Engineer: The target is methyltransferase-like protein 9 from Pterygota, possibly a single domain of it: MFVFSLDQFRRLLGVAEDWCGGALLDLGAGDGKTTEVMASLFSNVYVTEISGPMRWILAKRGFQLLDVETWTGAGIKFDVITCLNLLDRCDRPLSLLHELKASLSPGGRVVVALVLPFSPYVEIGRLDHRPTEWLPIQGSNFEEQASSAISVFEASGFFVERWSRVPYLCEGDLNQAFYWLDDAVFVLSASGGQRDVS

The starting nanobody, numbered sequentially like the target, is: QVQLVESGGGLVQAGDSLRLSCAASGRSFSLYAMGWFRQAPGKERERVASINSNGRRTDYADSVKGRFTISRDNAKRTLYLQMNTLKPEDTAVYYCAAIQGRRIAYWGQGTQVTVSS

This is the structural model for those sequences.
């Protein structure tokens, strides 16, 4: 099970114990357990979730639901956007990365957790479960795939401030099977501006 | 693009030990989490044990905890299952599996383990 402690989350962001953010967006928040860990650091907490039962739970926990398809239209800028174990299930992950960058407040960060080895699978849509957009993540070991992911994020207009390997207890495809897998967790900021022109 | 081949199965008596091996071909072995699964006649395939790609985390089905040990040697591209104190209930075809992301990407062909009382 992928779980931040609050102290781990602060260390990922590189912030002091008394740091307070304005707005958090937690994409694909599920039942909100991870969201609750992060929430105490922010004045406003927004979530997206496609599952109706999970949306009901999130509302009961007091989080502000945004629509999965149209959340960018609310015009909200976020100090932190969390995208945890989502890019491998997203139909258009490159488009999503663009939207995340555009939705950051000045100095904002995106936190991405990505299960490696990368194996995209979209539940709803195409019969073969392939995404419409592909993240070109490659490599024959964990570190090579993490480095490849860094290149994808940089090409998408982010600077990767840091990354780490975090154990992840995953419920697998076989009924009730659990596997210890590994996430790469990346902290991204928007690239600081235009490249120098010659 | 990993091929997996199990070995080490056989016929043993209850209480005996066996060590299963799974040889992997291909240079990506250290990338994958791995698992041992088994299927007894008339039953669904079930997870026995799993190990993450660097070998630091393991998990076991309750029925084998304390008796079975999963391990891996990434330099030799080999996965192991040490099975101690075998019971007739452990009789099954044992499969090696490579896990990619959240799904089983590759299966071995299986090796038979038969434990007689």
């Amino acid at each position: 099970m992928f779980v931040f402690s609050l102290d781990q989350f602060r260390r990922l962001l590189g912030v002091a114990e008394d740091w307070c953010g304005g707005a958090l967006l937690d994409l694909g928040a599920g039942d909100g357990k991870t969201t609750e860990v992060m929430a105490s650091l922010f004045s406003n907490v927004y979530v997206t979730e496609i599952s109706g039962p999970m949306r009901w739970i999130l509302a009961k926990r007091g989080f502000q639901l945004l629509d999965v398809e149209t959340w960018t239209g609310a015009g909200i800028k976020f100090d932190v956007i969390t995208c945890l174990n989502l890019l491998d299930r997203c139909d258009r992950p490159l488009s999503l990365l663009h939207e995340l960058k555009a939705s950051l407040s000045p100095g904002g960060r995106v936190v991405v957790a990505l299960v490696l080895p990368f194996s995209p699978y979209v539940e709803i849509g195409r019969l073969d479960h392939r995404p419409t957009e592909w993240l070109p993540i490659q490599g024959s070991n964990f570190e090579e795939q993490a480095s490849s992911a860094i290149s994808v994020f940089e090409a998408s207009g982010f600077f990767v401030e840091r990354w780490s390997r975090v154990p992840y207890l995953c419920e697998g495809d076989l009924n009730q099977a659990f596997y210890w897998l590994d996430d790469a967790v990346f902290v991204l900021s928007a690239s600081g501006g235009q490249r120098d022109v010659s | 693009q990993v091929q997996l081949v199990e070995s080490g199965g056989g016929l043993v008596q209850a209480g005996d030990s066996l060590r299963l091996s799974c040889a992997a071909s291909g240079r990506s072995f250290s990338l994958y989490a791995m698992g041992w699964f088994r299927q007894a006649p008339g039953k669904e395939r079930e997870r026995v044990a799993s190990i993450n790609s660097n070998g630091r985390r393991t998990d076991y089905a309750d029925s084998v905890k304390g008796r079975f040990t999963i391990s891996r040697d990434n330099a030799k591209r080999t996965l192991y299952l040490q099975m101690n104190t075998l019971k007739p209930e452990d009789t099954a075809v044992y499969y090696c599996a490579a896990i990619q992301g959240r799904r089983i990407a590759y299966w071995g062909q299986g090796t038979q383990v038969t434990v007689s009382s």

Analyst: All structures and effects here come from a prediction model, and real binding may differ.

Engineer: The first mutant has Arg57→Tyr and Arg102→Lys. The nanobody's Arg57 rests on the target's Pro167 and Trp180, while Arg102 forms a salt bridge with Asp88 and touches Asn85, Arg89 and Cys170.

Analyst: It is a poorer predicted binder, so the starting design remains the baseline. No reliable pose emerges to show which substitution matters.

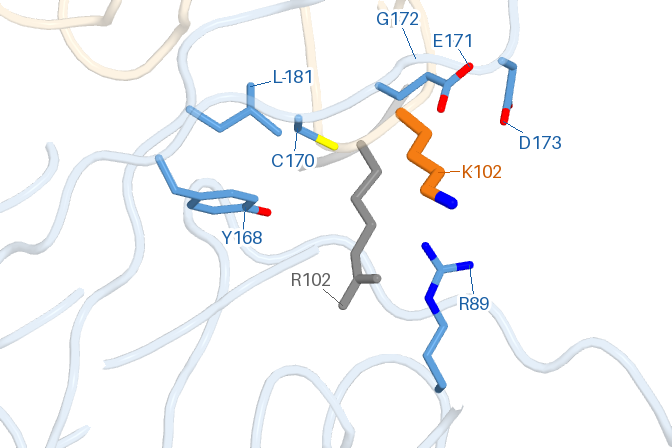
Arg102→Lys near the target's Arg89, Cys170 and Asp173, with the old side chain gray, the new one orange and the target's residues blue. Here and below, any dashes link polar atoms that lie close in one sampled model; the discussion ignores those that don't recur across predictions.

Engineer: What about Gln100→Ile with Gly101→Tyr in CDR3? Gln100 touches the target's Pro117 and Ser119, and Gly101 makes a backbone hydrogen bond with Pro117.

Analyst: This better predicted binder becomes the baseline. Ile100 keeps Pro117, and Tyr101 reaches the target's Arg89, Val115, Tyr168, Cys170 and Leu181. The ring probably covers a largely nonpolar patch that glycine cannot, though isoleucine may help too. The nanobody's Arg102 switches its salt bridge from Asp88 to Asp173.

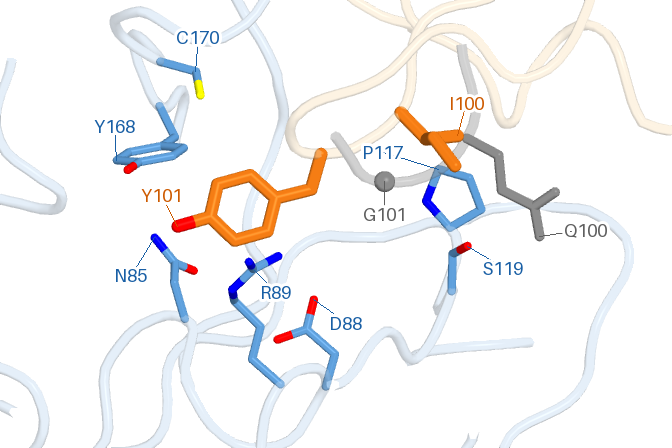
Gly101→Tyr and Gln100→Ile near the target's Arg89, Pro117, Tyr168 and Cys170.

Engineer: And Ile99→Met with Ile104→Phe? Ile99 lies against the target's Tyr179, and Ile104 against Leu174.

Analyst: The pair gives a much poorer predicted binder and is dropped. The pose is uncertain, but phenylalanine may be too bulky beside Leu174.

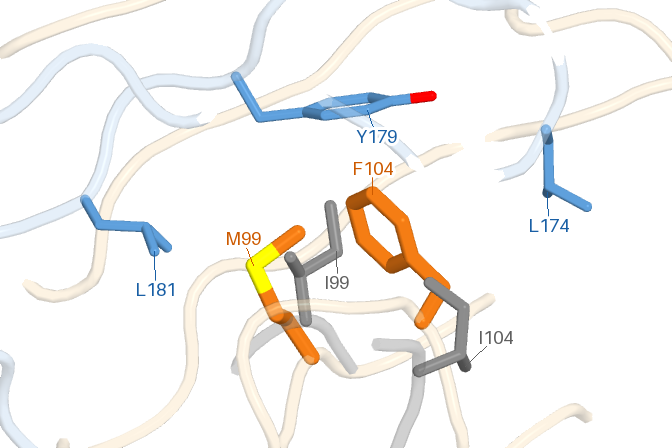
Ile99→Met and Ile104→Phe beside the target's Leu174, Tyr179 and Leu181.

Engineer: Next come Leu31→Val in CDR1 and Asp59→Met in CDR2. Leu31 meets the target's Pro117, Ser140, Asn141 and Gln145; Asp59 only grazes Phe178 and Trp180.

Analyst: Both are kept, since the mutant is a better predicted binder. Val31 retains its partners except Ser140, and Met59 settles against Phe178 and Trp180. A flexible nonpolar chain plausibly suits those rings better than a carboxylate, although the credit cannot be divided.

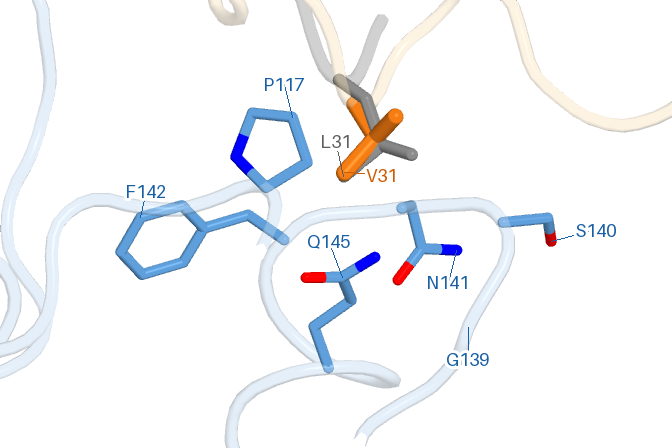
Leu31→Val near the target's Pro117, Asn141 and Gln145.

Engineer: What happens with Arg27→Tyr and Ile100→Thr? Arg27 brushes the target's Ser140, and Ile100 sits on Pro117.

Analyst: That makes a poorer predicted binder, and the baseline stands. Tyr27 finds no lasting partner, while Thr100 moves from Pro117 to Ser119. Weaker nonpolar packing on the proline may contribute.

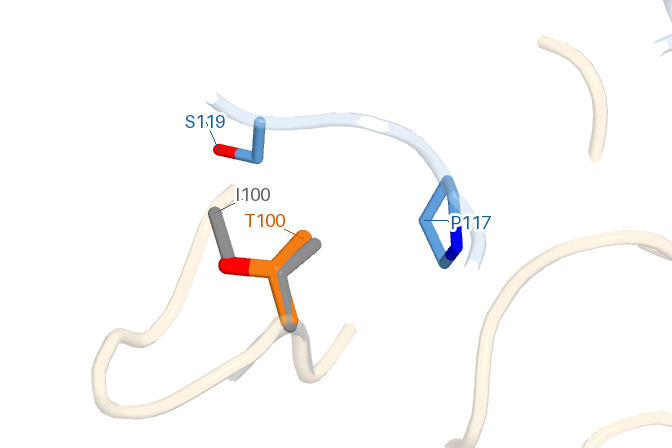
Ile100→Thr beside the target's Pro117 and Ser119.

Engineer: Take Ala33→Arg with Ser53→Phe. Ala33 lightly touches the target's Trp180 and Leu181, and Ser53 hydrogen-bonds to Arg165.

Analyst: We reject it as a far poorer predicted binder. No dependable pose remains. Both side chains grow considerably and phenylalanine lacks serine's hydroxyl, so crowding or a lost hydrogen bond could be responsible.

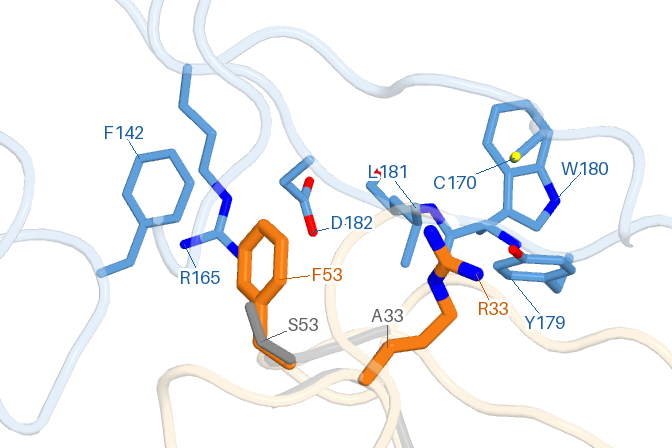
Ser53→Phe and Ala33→Arg, overlaid on the earlier pose, near the target's Arg165, Trp180 and Leu181.

Engineer: How about Ile99→Met with Arg102→Lys? Ile99 touches the target's Tyr179, and Arg102 now hydrogen-bonds to that residue through its backbone.

Analyst: The result is a better predicted binder and the new baseline. Both contacts persist, and the nanobody's Ile100 adds a backbone hydrogen bond to Tyr179, perhaps because CDR3 sits more snugly along that strand. Each substitution appeared earlier in a poorer mutant, so its partner or background probably mattered there.

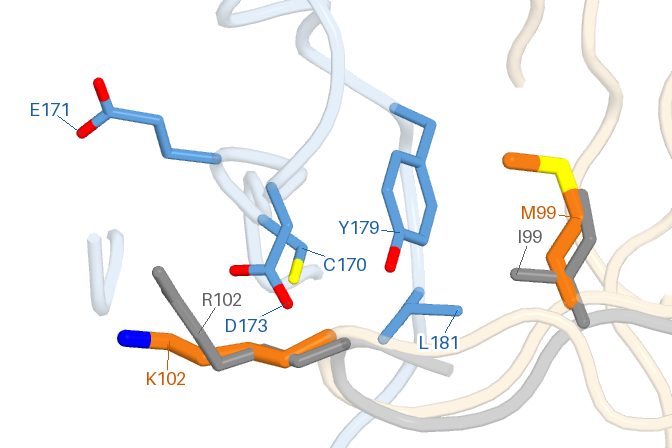
Arg102→Lys and Ile99→Met near the target's Cys170, Asp173 and Tyr179.

Engineer: Consider Tyr32→Val and Asn54→Gln. Tyr32 leans on the target's Pro117, and Asn54 on Arg165.

Analyst: The baseline stays, because this is a much poorer predicted binder. Its placement is unreliable. Valine may fall short of the proline, or the longer glutamine may fit badly beside Arg165.

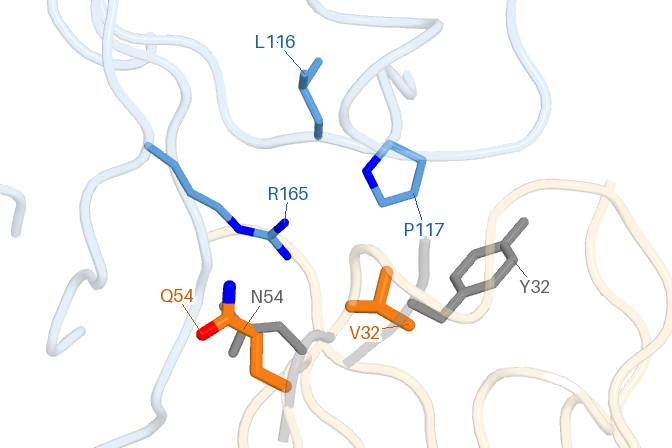
Asn54→Gln and Tyr32→Val near the target's Pro117 and Arg165.

Engineer: What of Ser30→Gly with Arg103→Phe? Ser30 skims the target's Ser140 and Asn141. Arg103 rests on Tyr121, close to the similarly charged Arg89.

Analyst: It comes out a far poorer predicted binder and is set aside. With no trustworthy pose, I can only suggest that glycine loosens CDR1, or that a rigid ring cannot replace arginine's long polar chain.

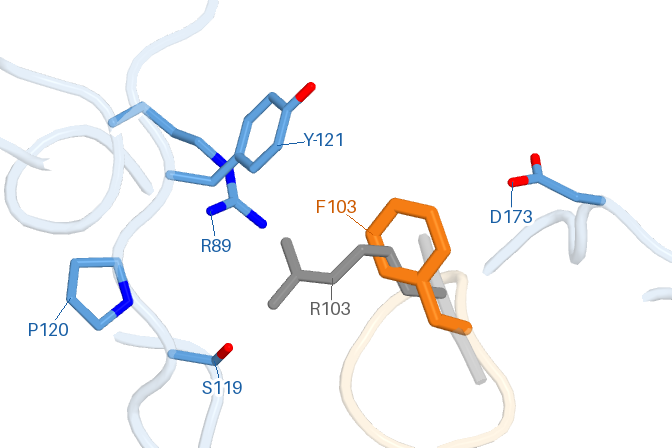
Arg103→Phe near the target's Arg89, Tyr121 and Asp173.

Engineer: Now Arg57→Phe with Ile100→Thr. Arg57 lies on the target's Pro167 and Trp180; Ile100 touches Pro117 and bonds to Tyr179 through its backbone.

Analyst: This mutant is a poorer predicted binder and is not kept. All those contacts survive, Thr100 adds Ser119, and the nanobody's Ser53 and Arg103 gain hydrogen bonds to Asp182 and Ser119, respectively. The contacts don't explain the decline, though both Thr100 mutants fall behind.

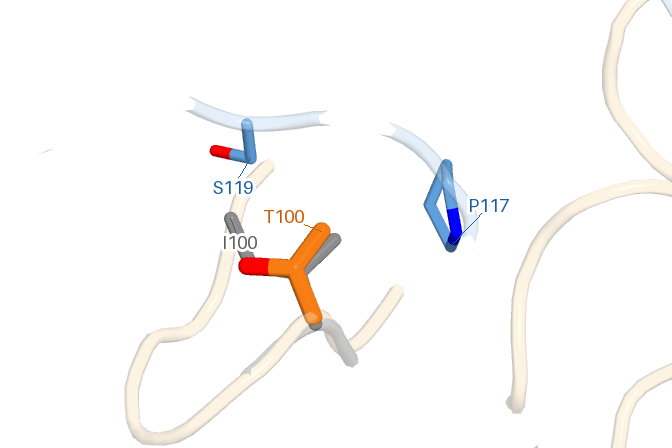
Ile100→Thr next to the target's Pro117 and Ser119.

Engineer: And Arg57→Tyr with Lys102→His? Arg57 has the same partners, and Lys102's backbone bonds to the target's Tyr179.

Analyst: A poorer predicted binder results, leaving the baseline in place. Tyr57 preserves the packing, and His102 keeps its bond while adding contact with the target's Cys170 and a hydrogen bond to Glu171's backbone. Nothing there explains the drop, but every mutant with a ring at 57 has fared worse, hinting that arginine's charge or flexibility helps.

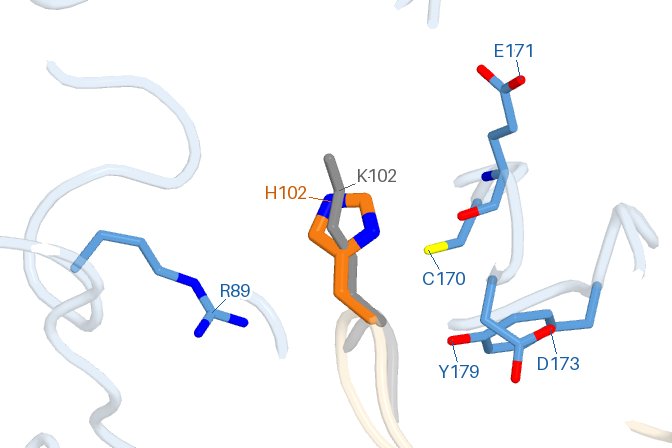
Lys102→His near the target's Cys170, Glu171 and Tyr179.

Engineer: Suppose we pair Ser50→Val with Lys102→Met. Ser50 sits at the edge of contact with the target's Phe178 and Tyr179, and Lys102 has its backbone bond to Tyr179.

Analyst: That is a much poorer predicted binder, so we discard it. The pose is unresolved. Branched valine might crowd the aromatic rings, or losing lysine's charge might hurt near the target's acidic Glu171 and Asp173.

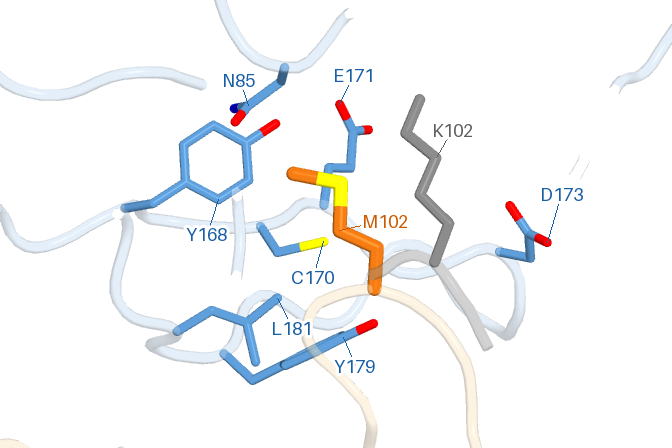
Lys102→Met, overlaid on the earlier pose, near the target's Glu171, Asp173 and Tyr179.

Engineer: What if Met59→Asp and Tyr101→Gly restore two starting residues? Met59 covers the target's Phe178 and Trp180, and Tyr101 the patch around Val115, Tyr168 and Leu181.

Analyst: The double reversal is a far poorer predicted binder, and the baseline holds. No convincing pose survives, which fits the idea that the design now relies on one or both of these packing side chains.

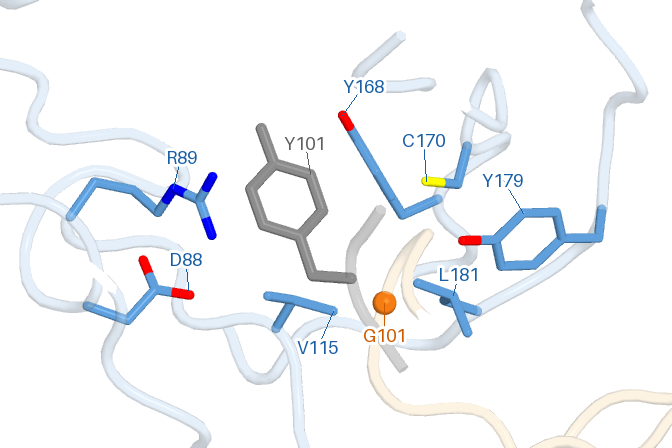
Tyr101→Gly, overlaid on the earlier pose, near the target's Val115, Tyr168 and Leu181.

Engineer: Then Asn52→Tyr with Thr58→Lys? Asn52 touches the target's Trp180 and hydrogen-bonds to Asp182, while Thr58 just reaches Trp180.

Analyst: We pass over this much poorer predicted binder. The model cannot place it reliably; tyrosine may be too large to reproduce asparagine's bond, though lysine could also interfere.

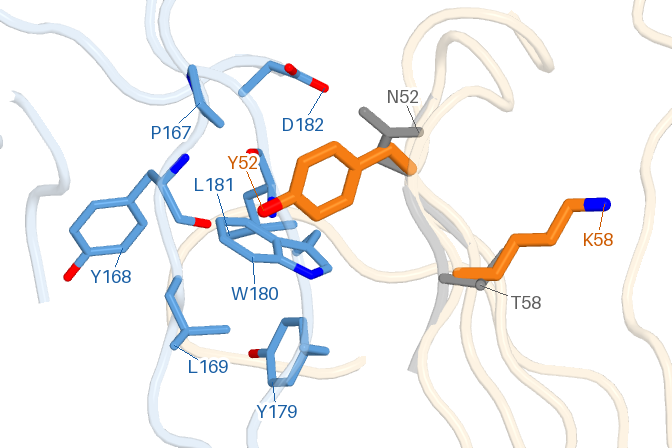
Asn52→Tyr and Thr58→Lys, overlaid on the earlier pose, near the target's Trp180 and Asp182.

Engineer: How do Ser30→Gly and Ser53→His fare? Ser30 is marginally in touch with the target's Ser140 and Asn141, and Ser53 bonds to Arg165.

Analyst: They yield a far poorer predicted binder and are not adopted. The pose is again doubtful. Both rings tried at 53 accompany large losses, suggesting limited room, but so do both appearances of Gly30.

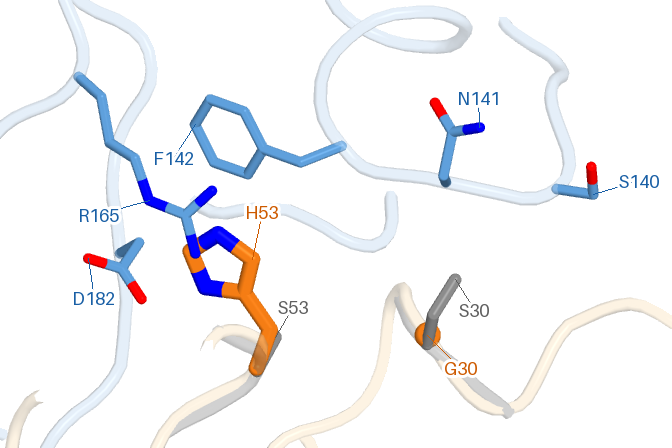
Ser53→His and Ser30→Gly, overlaid on the earlier pose, near the target's Ser140, Asn141 and Arg165.

Engineer: Next is Val31→Tyr with Arg103→Tyr. Val31 nestles against the target's Pro117, Asn141 and Gln145, and Arg103 against Tyr121.

Analyst: This too is a much poorer predicted binder, so nothing carries forward. There is no firm pose. Tyrosine may overfill the site at 31, and neither aromatic tried at 103 appears in an improved mutant.

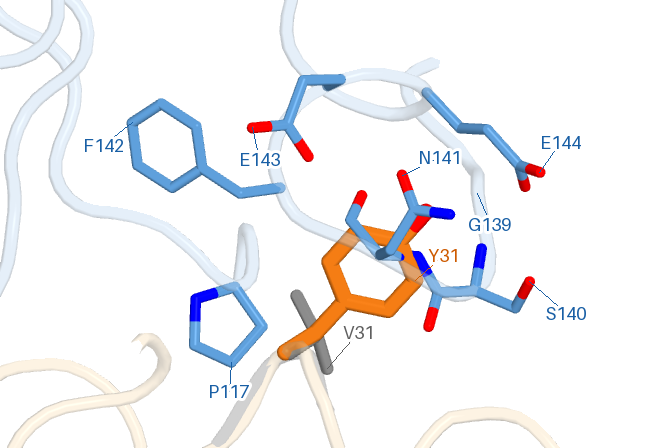
Val31→Tyr, overlaid on the earlier pose, near the target's Pro117, Asn141 and Phe142.

Engineer: What about Asn52→Ile with Met59→Arg? Asn52 bonds to the target's Asp182 beside Trp180, and Met59 lies across Phe178 and Trp180.

Analyst: The baseline is retained over a far poorer predicted binder. Its pose is unclear, but isoleucine cannot donate that side-chain hydrogen bond, and arginine brings charge to a site that seems to prefer a neutral chain.

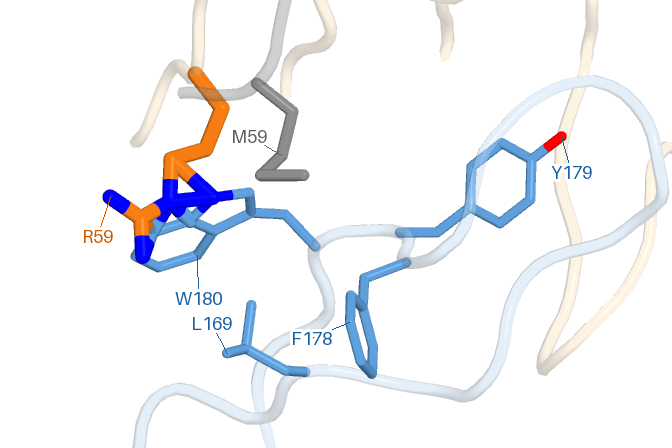
Met59→Arg near the target's Phe178 and Trp180.

Engineer: And Val31→Thr with Met59→Asp? Val31 contacts the target's Pro117, Asn141 and Gln145, and Met59 its Phe178 and Trp180.

Analyst: It is a much poorer predicted binder and is dropped. No credible pose forms. Threonine is about valine's size, so added polarity at either position is the likelier cause.

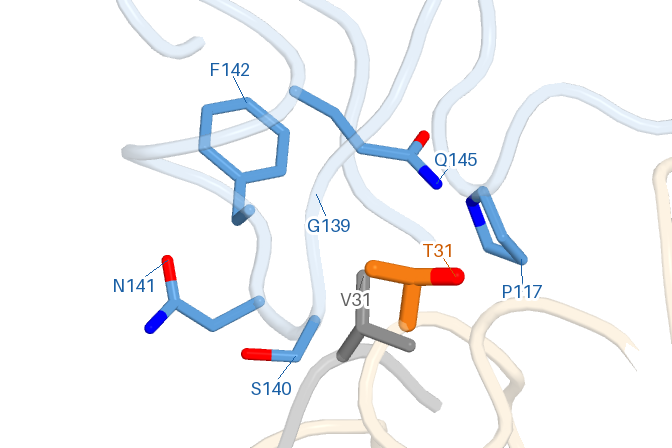
Val31→Thr near the target's Pro117, Asn141 and Gln145.

Engineer: Which design comes out best overall?

Analyst: The one carrying Leu31→Val, Asp59→Met, Ile99→Met, Gln100→Ile, Gly101→Tyr and Arg102→Lys. It is a far better predicted binder than the start, with a moderately confident interface: QVQLVESGGGLVQAGDSLRLSCAASGRSFSVYAMGWFRQAPGKERERVASINSNGRRTMYADSVKGRFTISRDNAKRTLYLQMNTLKPEDTAVYYCAAMIYKRIAYWGQGTQVTVSS

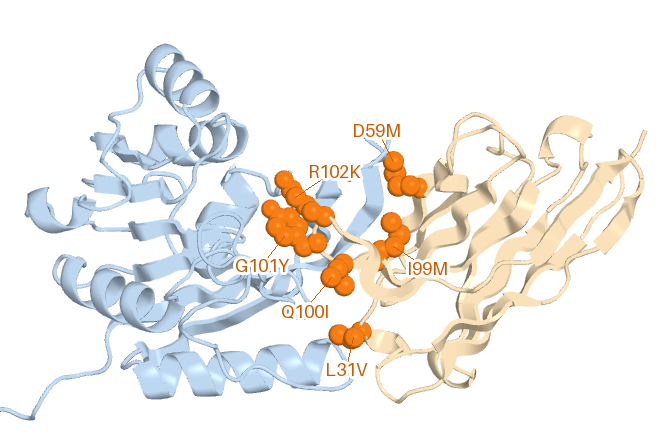
The final complex, with the target pale blue, the nanobody pale orange and the side chains that differ from the start as orange spheres.

Engineer: So what does this target want from a binder?

Analyst: The predictions favor nonpolar packing along the target's strand from Phe178 to Leu181, supplied by the nanobody's Met59, Met99 and Tyr101, whose ring also reaches Val115, Tyr168 and Cys170. Backbone hydrogen bonds from Ile100 and Lys102 hold CDR3 against Tyr179. The target's Pro117 suits a compact nonpolar residue at 31, alongside Tyr32 and Ile100.

They also favor small polar side chains at binder positions 52 to 54, facing the target's Asp182 and Arg165, and long basic ones at 57, 102 and 103. They discourage charge at 59, threonine at 31 or 100, glycine at 30, and aromatic rings at 31, 52, 53, 57, 103 or 104. Because substitutions always come in pairs, each single-position preference remains an inference.